Mutations in a nanobody designed against a Coemansia thioredoxin domain

The target was a thioredoxin domain-containing protein from the fungus Coemansia, possibly represented here by a single domain.

Target sequence: MPVTQISDLDELRTAIRSNDRVIVNFGAGCCKNCQIMEPIYDKLSNEYSNIVFISVPIDNDEAVVKKYKIEVIPTFKFFEHSVEAGEVTGAIVCALMKGVKMLTAV

Starting nanobody (VHH) sequence: QVQLVETGGGLVQAGGSLRLSCAASGRTDGLYAMAWFRQAPGTEREFVALITWKGSTLYADSVKGRFVISRDNDKNMAYLQMNSLKSEDTAIYYCGATLVFFKSRAGRLDLYDYWGQGTQVTVSS

Modelled complex:
Amino acid sequence: MPVTQISDLDELRTAIRSNDRVIVNFGAGCCKNCQIMEPIYDKLSNEYSNIVFISVPIDNDEAVVKKYKIEVIPTFKFFEHSVEAGEVTGAIVCALMKGVKMLTAV
Amino acid sequence: QVQLVETGGGLVQAGGSLRLSCAASGRTDGLYAMAWFRQAPGTEREFVALITWKGSTLYADSVKGRFVISRDNDKNMAYLQMNSLKSEDTAIYYCGATLVFFKSRAGRLDLYDYWGQGTQVTVSS
């Protein structure tokens, strides 16, 4: 499935609540590490159709940053049955890939 | 590549205390969490405690209130303060580290990307 772009906090909360498995990429367009991870994130979204992949730009979005306590970008948060299950901080390809696999495992 | 080295093991009397240290070296900037596991003869490695780079901690029920995990991010160190030691705490203690964190899976060995070689803790009665 293509990556869903969400910039609104209420829309993000709804997407997390409505889907069994969600990954959220918190980043910014001007961020080099975020740009490095973007093609990998897009590839993973096409490989794992049972996961909803979301990207959230945190530029000028203090509400999102405060709600999810984003300190480093990119940050990937993993949600399972509407509950935050896991996290990766930084542009670490093997960590993102491992986190996706763990989200699909029992 | 990350290397983990445990120190601080030894022989201690029941009721005593010991402090284990785990030094991380190499490409440590991606480590999300460091953990302690232990293994007694004839058993599988079992979870003891975990600390994230943000300072969040998790403990196995068997050690809550007796063991305290802490870390020094500047030195890439994790510490396990073990108090009120019992004979059942006798084991090889292993330091593990993970690049990704899943709280409900903290006790799973496959969460951890790197392992130390272990340090022996022996609690005599």

The site on the target comprised an exposed strand from Ala85 to Thr89, a neighboring strand carrying Phe78 and Glu80, a helix bearing Lys98 and Met102, and adjacent loops. The nanobody engaged it mainly through CDR3, with further contacts from CDR1 and CDR2. Residues are numbered sequentially along each chain, not by an antibody scheme.

All structures and binding changes came from computational prediction, and none was measured in the laboratory. Each mutant was built on and compared with the reference, the best design up to that point. All mutations were in the nanobody.

The first mutant, Y32F/L109K/D110E/L111I, scored far below the starting design. In CDR1, Phe32 still packed on target Glu87 and Thr89 but lacked the hydroxyl that had hydrogen bonded to Glu87. In CDR3, position 110 lost its backbone hydrogen bond to target Lys98, Ile111 kept the leucine's contacts, and Lys109 made no stable contact. The lost bonds may have contributed, but no mutation was isolated.

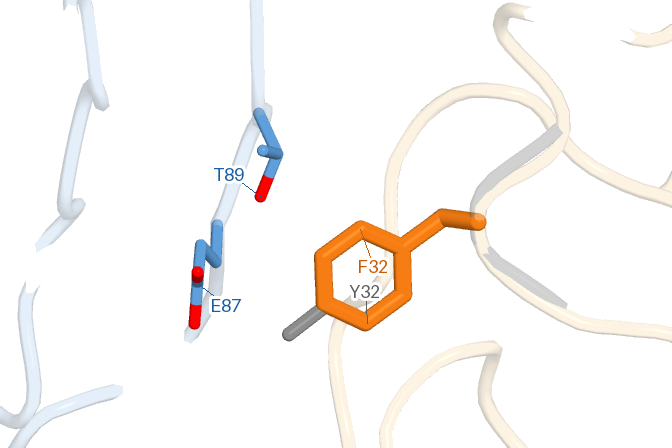
Y32F beside target Glu87 and Thr89, with the old side chain in gray, the new one in orange and target residues in blue. Throughout, dashed lines are the polar contacts of just the one model drawn; some don't hold up in repeat predictions, and the text doesn't count them.

The predicted effect of L58I in CDR2 was positive, and this mutant became the reference. Neither side chain made steady contact with the target, so the contacts did not explain the gain.

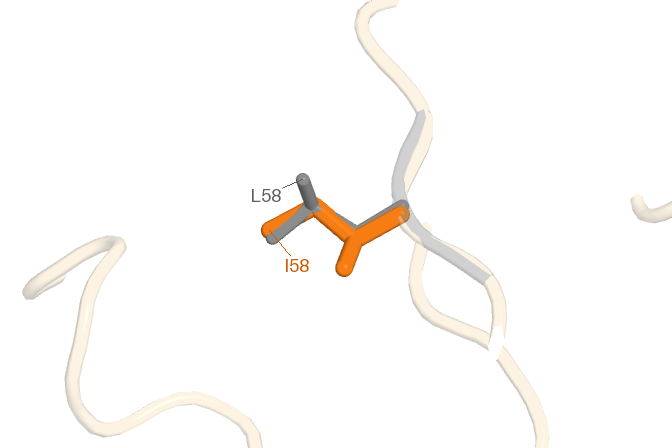
L58I, with no target residue near enough to be drawn.

L99Y/S104R in CDR3 was expected to help and was carried forward. Leu99 had only grazed the target, whereas the larger tyrosine ring packed on target Ile92. Position 104 had no stable contact before or after. Better coverage of a hydrophobic side chain was a plausible reason, although the two mutations were not separated.

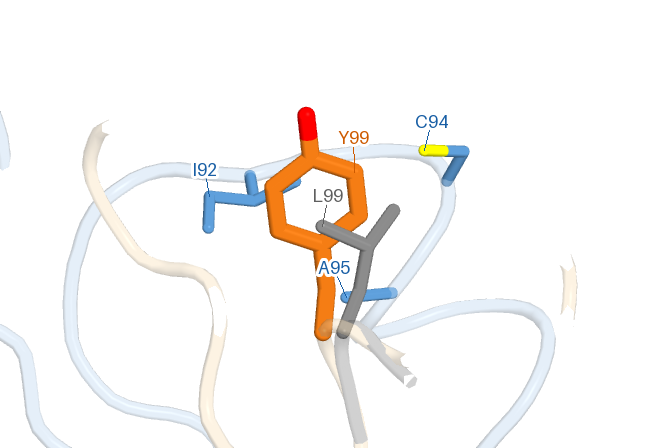
L99Y with target Ile92, Cys94 and Ala95.

Y32E scored below the reference. The glutamate formed hydrogen bonds to target Thr89, but it replaced the tyrosine's bond to target Glu87 with a close pairing of negative charges, which may have offset them. Nanobody Trp53 also lost its packing on Thr89.

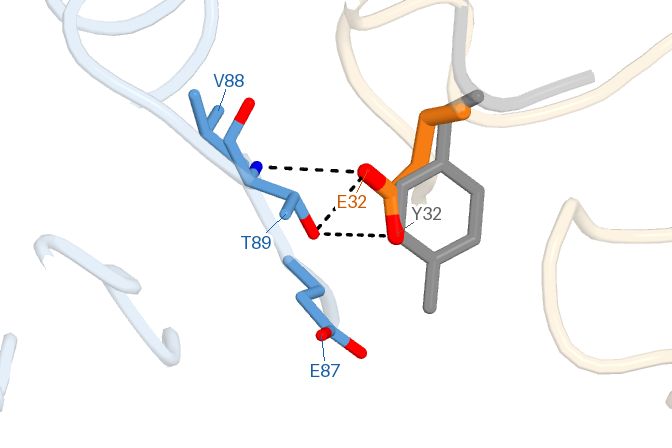
Y32E with target Glu87, Val88 and Thr89.

The predicted effect of F102L was neutral, and it was not retained. Nanobody Phe102 had filled a largely hydrophobic patch formed by target Phe78, Ala85, Gly86, Gly99, Met102 and Leu103. Leucine kept only Phe78 and Met102, while nanobody Arg105 gained a salt bridge to target Glu80. A smaller nonpolar residue appeared sufficient here.

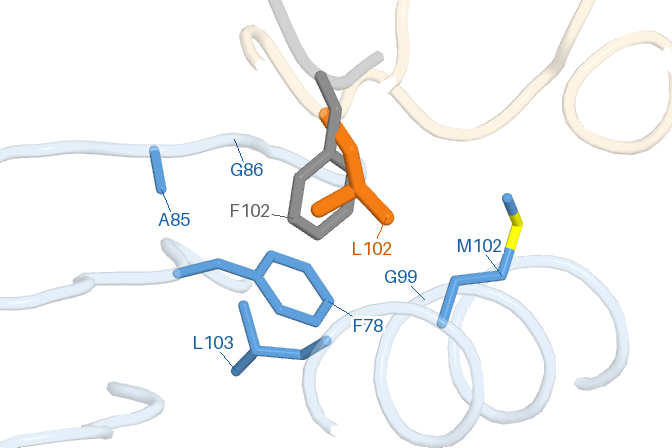
F102L with target Phe78, Ala85, Gly86, Gly99, Met102 and Leu103.

R105S was expected to hurt. The arginine had packed on target Met102 and hydrogen bonded to the backbone of target Met102 and Ala105, whereas the short serine scarcely reached Met102. Nanobody Arg104 gained a salt bridge to target Glu80, but this apparently did not make up for the loss.

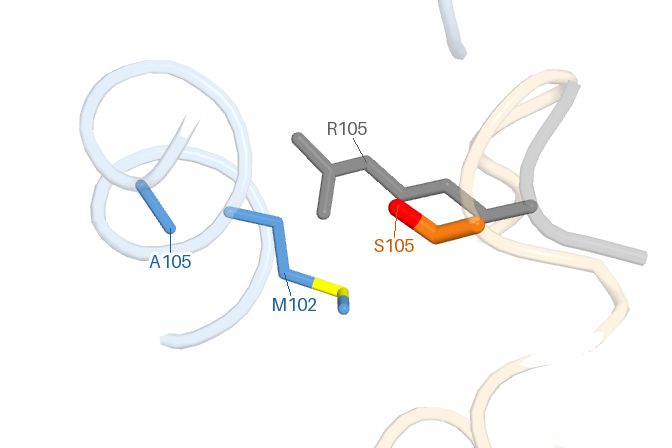
R105S with target Met102 and Ala105.

K54F in CDR2 had a large negative predicted effect. Phenylalanine packed on target Glu71 and Thr89, but the lysine's salt bridge to target Glu87 was gone, as was the packing of nanobody Trp53 on Thr89. This suggested that an aromatic ring was a poor substitute for a positive charge on this acidic surface.

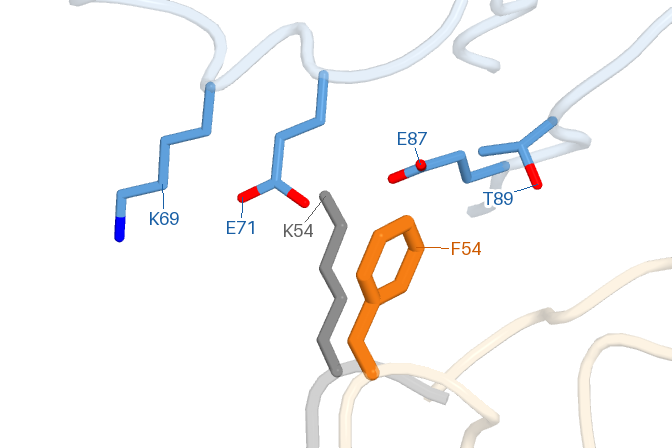
K54F with target Lys69, Glu71, Glu87 and Thr89.

Y32E/F102L scored about level with the reference and was set aside. Glu32 again bonded to target Thr89 while lying near the like charge of Glu87, and Leu102 packed on target Phe78, Gly99 and Met102. The penalty of Y32E alone did not appear, so it seemed to depend on context.

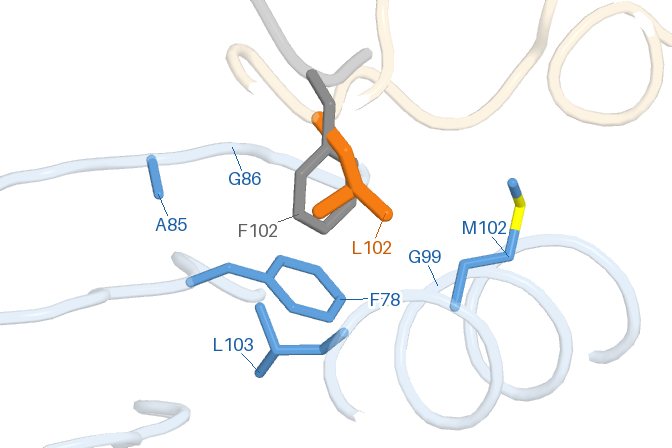
F102L in the double mutant, with target Phe78, Gly99, Met102 and nearby residues.

The predicted effect of Y99I was negative. Isoleucine packed on target Cys94, Ala95 and Lys98 but gave up Ile92, and nanobody Asp110 lost its backbone bond to Lys98. Reaching Ile92 therefore seemed more useful than touching additional helix residues.

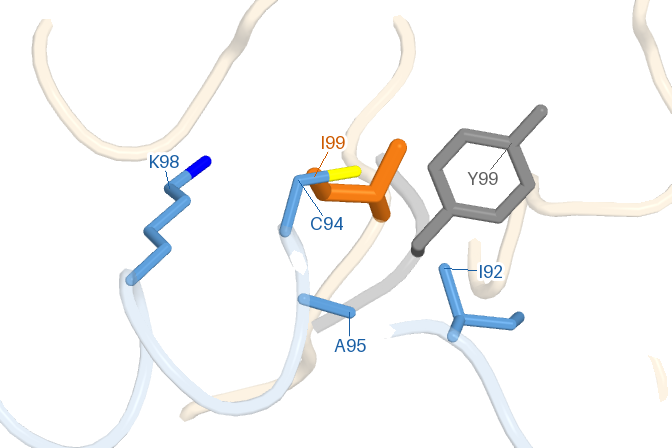
Y99I with target Ile92, Cys94, Ala95 and Lys98.

K54R/V100N/D110L/L111Y scored far below the reference. The complex could not be modelled reliably, so new contacts were unknown. The replaced residues had supplied the salt bridge to target Glu87, packing on target Val88, Lys98 and Met102, and two backbone bonds to Lys98.

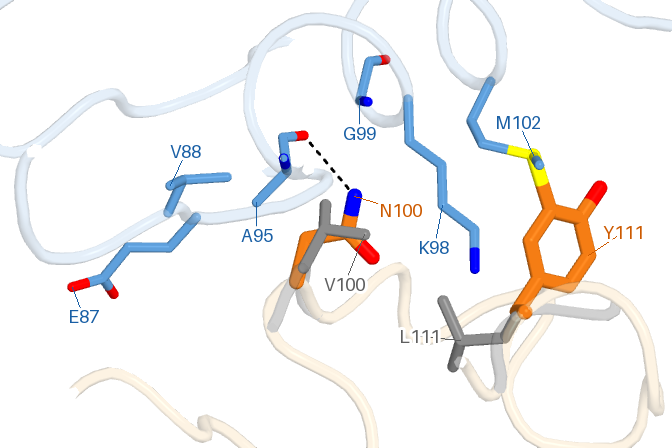
V100N and L111Y with target Val88, Lys98, Met102 and nearby residues.

V100T/F102R/R108N/L111A was expected to hurt severely and likewise gave no dependable binding geometry. Arg108 had made no stable contact, but the other three residues had packed on the target's strands and helix. Making them polar, charged or smaller plausibly disrupted the hydrophobic center of the interface.

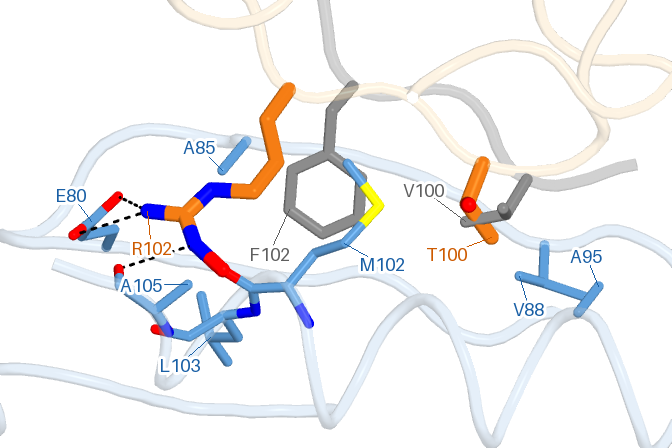
F102R and V100T with target Glu80, Val88, Met102, Leu103 and nearby residues.

Y32E/D110E scored below the reference. Glu110 preserved the backbone bond to target Lys98, while Glu32 once more bonded to target Thr89 and sat close to Glu87. The outcome resembled that of Y32E alone, suggesting little effect from D110E.

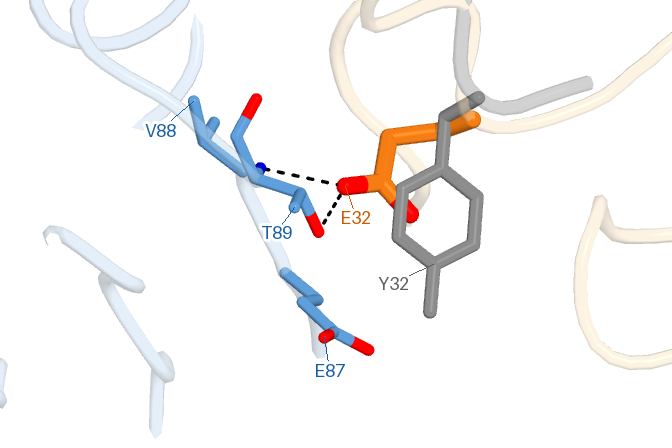
Y32E in the double mutant, with target Glu87, Val88 and Thr89.

For T52I/F102L, the predicted effect was negative. Leu102 packed on target Phe78 and Met102, as it had in the neutral single mutant, which pointed to T52I as the cause. Position 52 in CDR2 had no steady target contact with either residue, leaving the mechanism unclear.

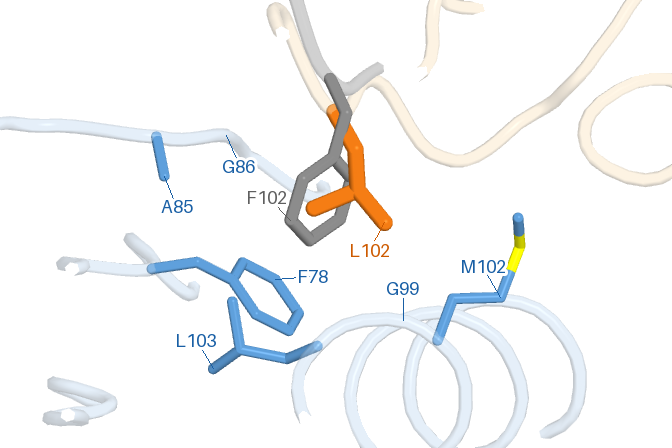
F102L with target Phe78, Met102 and the surrounding patch.

F102L/R105F/A106V/D110E scored above the reference and replaced it. Leu102 packed on target Phe78, Gly99 and Met102, and Phe105 traded the arginine's hydrogen bonds for packing on target Met102 and Ala105. Val106 made no stable contact, and Glu110 kept the bond to target Lys98. Nanobody Arg104 now formed a salt bridge with target Glu80 and bonded to the target backbone at Leu103. Position 104 may thus have taken over the polar role while a ring covered the methionine, though no single mutation could be credited.

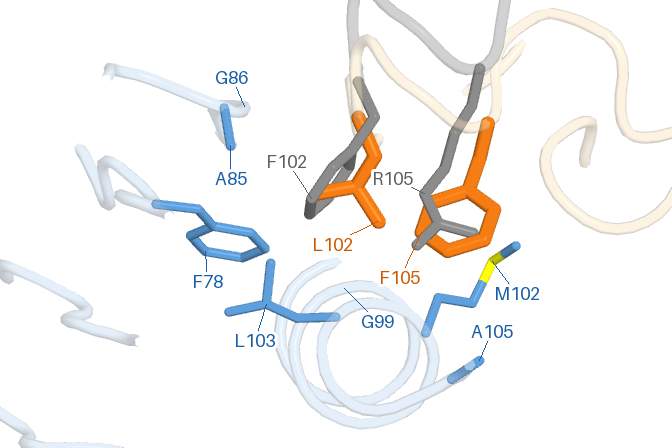
F102L and R105F with target Phe78, Gly99, Met102, Ala105 and nearby residues.

Y32H/V100Q/R104K/L111F had a strongly negative predicted effect. His32 kept a hydrogen bond to target Glu87 but lost Thr89, and the polar Gln100 lost target Val88. Lys104 retained the salt bridge to target Glu80 without the arginine's packing or backbone bonds, while Phe111 kept the leucine's contacts. The bridge from nanobody Lys54 to Glu87 also disappeared, so several losses may have added up.

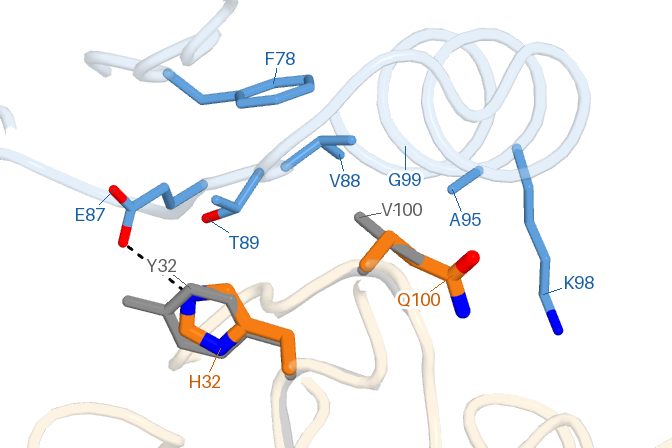
V100Q and Y32H with target Glu87, Val88, Thr89, Lys98 and nearby residues.

G30Q/Y32K/Y99W/V100M was expected to hurt. Gln30 gained contacts with target Thr89 and Ile92, Trp99 stayed on Ile92, and Met100 shifted from target Ala95 and Lys98 toward Phe78 and Gly99, keeping Val88. Lys32 formed a salt bridge with target Glu87 while nanobody Lys54 lost its own, so the new charge may merely have displaced an existing partner.

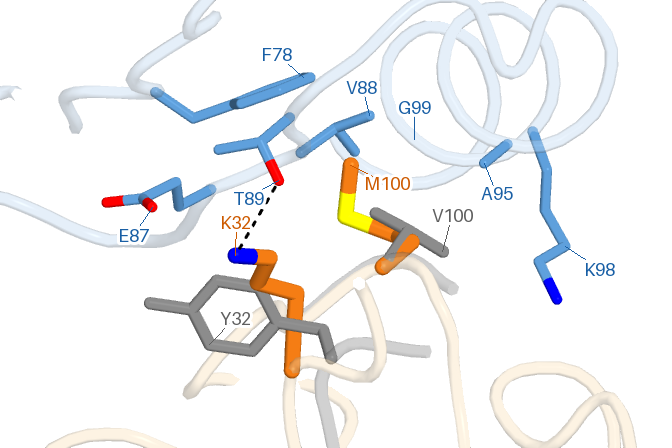
V100M and Y32K with target Phe78, Glu87, Val88, Thr89 and nearby residues.

K103R was expected to make little difference and was not adopted. Both residues bonded to target Ala85 from backbone to backbone, an interaction that a conservative side-chain change would usually preserve.

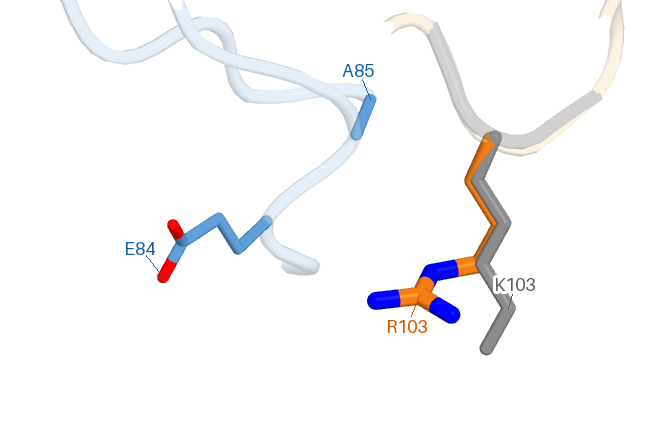
K103R with target Glu84 and Ala85.

G30R/E110I scored below the reference. Arg30 packed on target Val72, Thr89 and Ile92, where glycine had hardly made contact, and Ile110 kept the backbone bond to target Lys98. The contacts did not account for the decline, though losing glycine's flexibility or an acidic residue near Lys98 could have mattered.

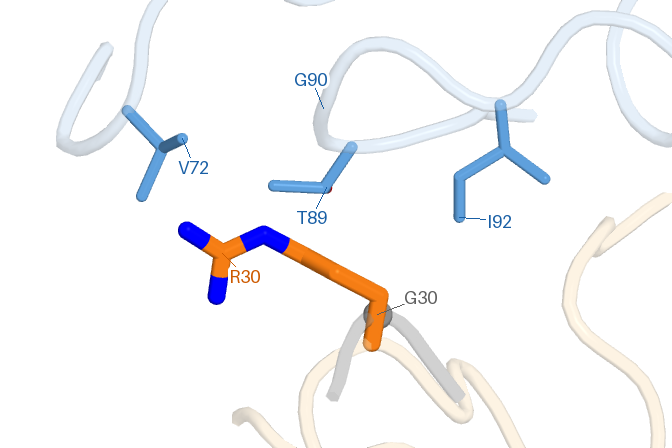
G30R with target Val72, Thr89, Gly90 and Ile92.

The best design overall carried L58I/L99Y/F102L/S104R/R105F/A106V/D110E. It scored far above the starting nanobody, and its interface was predicted with confidence.

Final sequence: QVQLVETGGGLVQAGGSLRLSCAASGRTDGLYAMAWFRQAPGTEREFVALITWKGSTIYADSVKGRFVISRDNDKNMAYLQMNSLKSEDTAIYYCGATYVFLKRFVGRLELYDYWGQGTQVTVSS

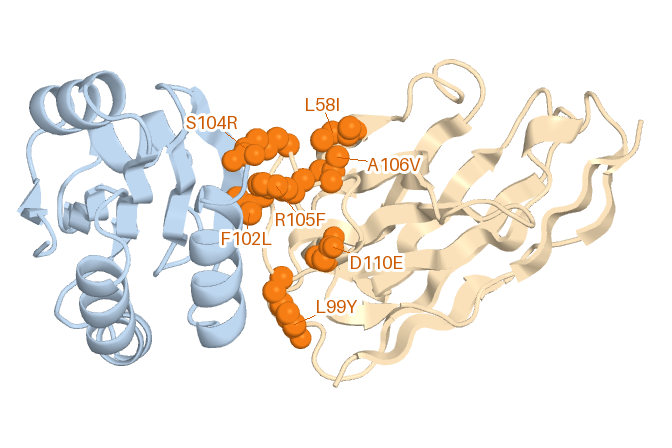
The final complex, with the target in pale blue, the nanobody in pale orange and side chains that differ from the start as orange spheres.

The predictions favored a CDR3 that paired with the target's exposed strand, through backbone bonds from nanobody Phe101 and Lys103 to target Glu87 and Ala85, and laid nonpolar side chains beside it. These were an aromatic residue at nanobody position 99 against target Ile92, valine at 100 against Val88, leucine or phenylalanine at 102 against Phe78, and bulky residues at 105 and 111 over Met102. Around this core, the favored design matched target Glu87 with nanobody Lys54 and Tyr32, and target Glu80 with nanobody Arg104. Target Lys98 was held by nanobody Asp113 and the backbone of positions 110 and 111.

The predictions argued against removing the positive charge at nanobody position 54, shrinking 105 to serine and, in most contexts, placing an acid at 32. Polar residues at 100 or 102 also accompanied large predicted losses, though only in combined mutants. Extra contacts did not reliably help when established ones were given up.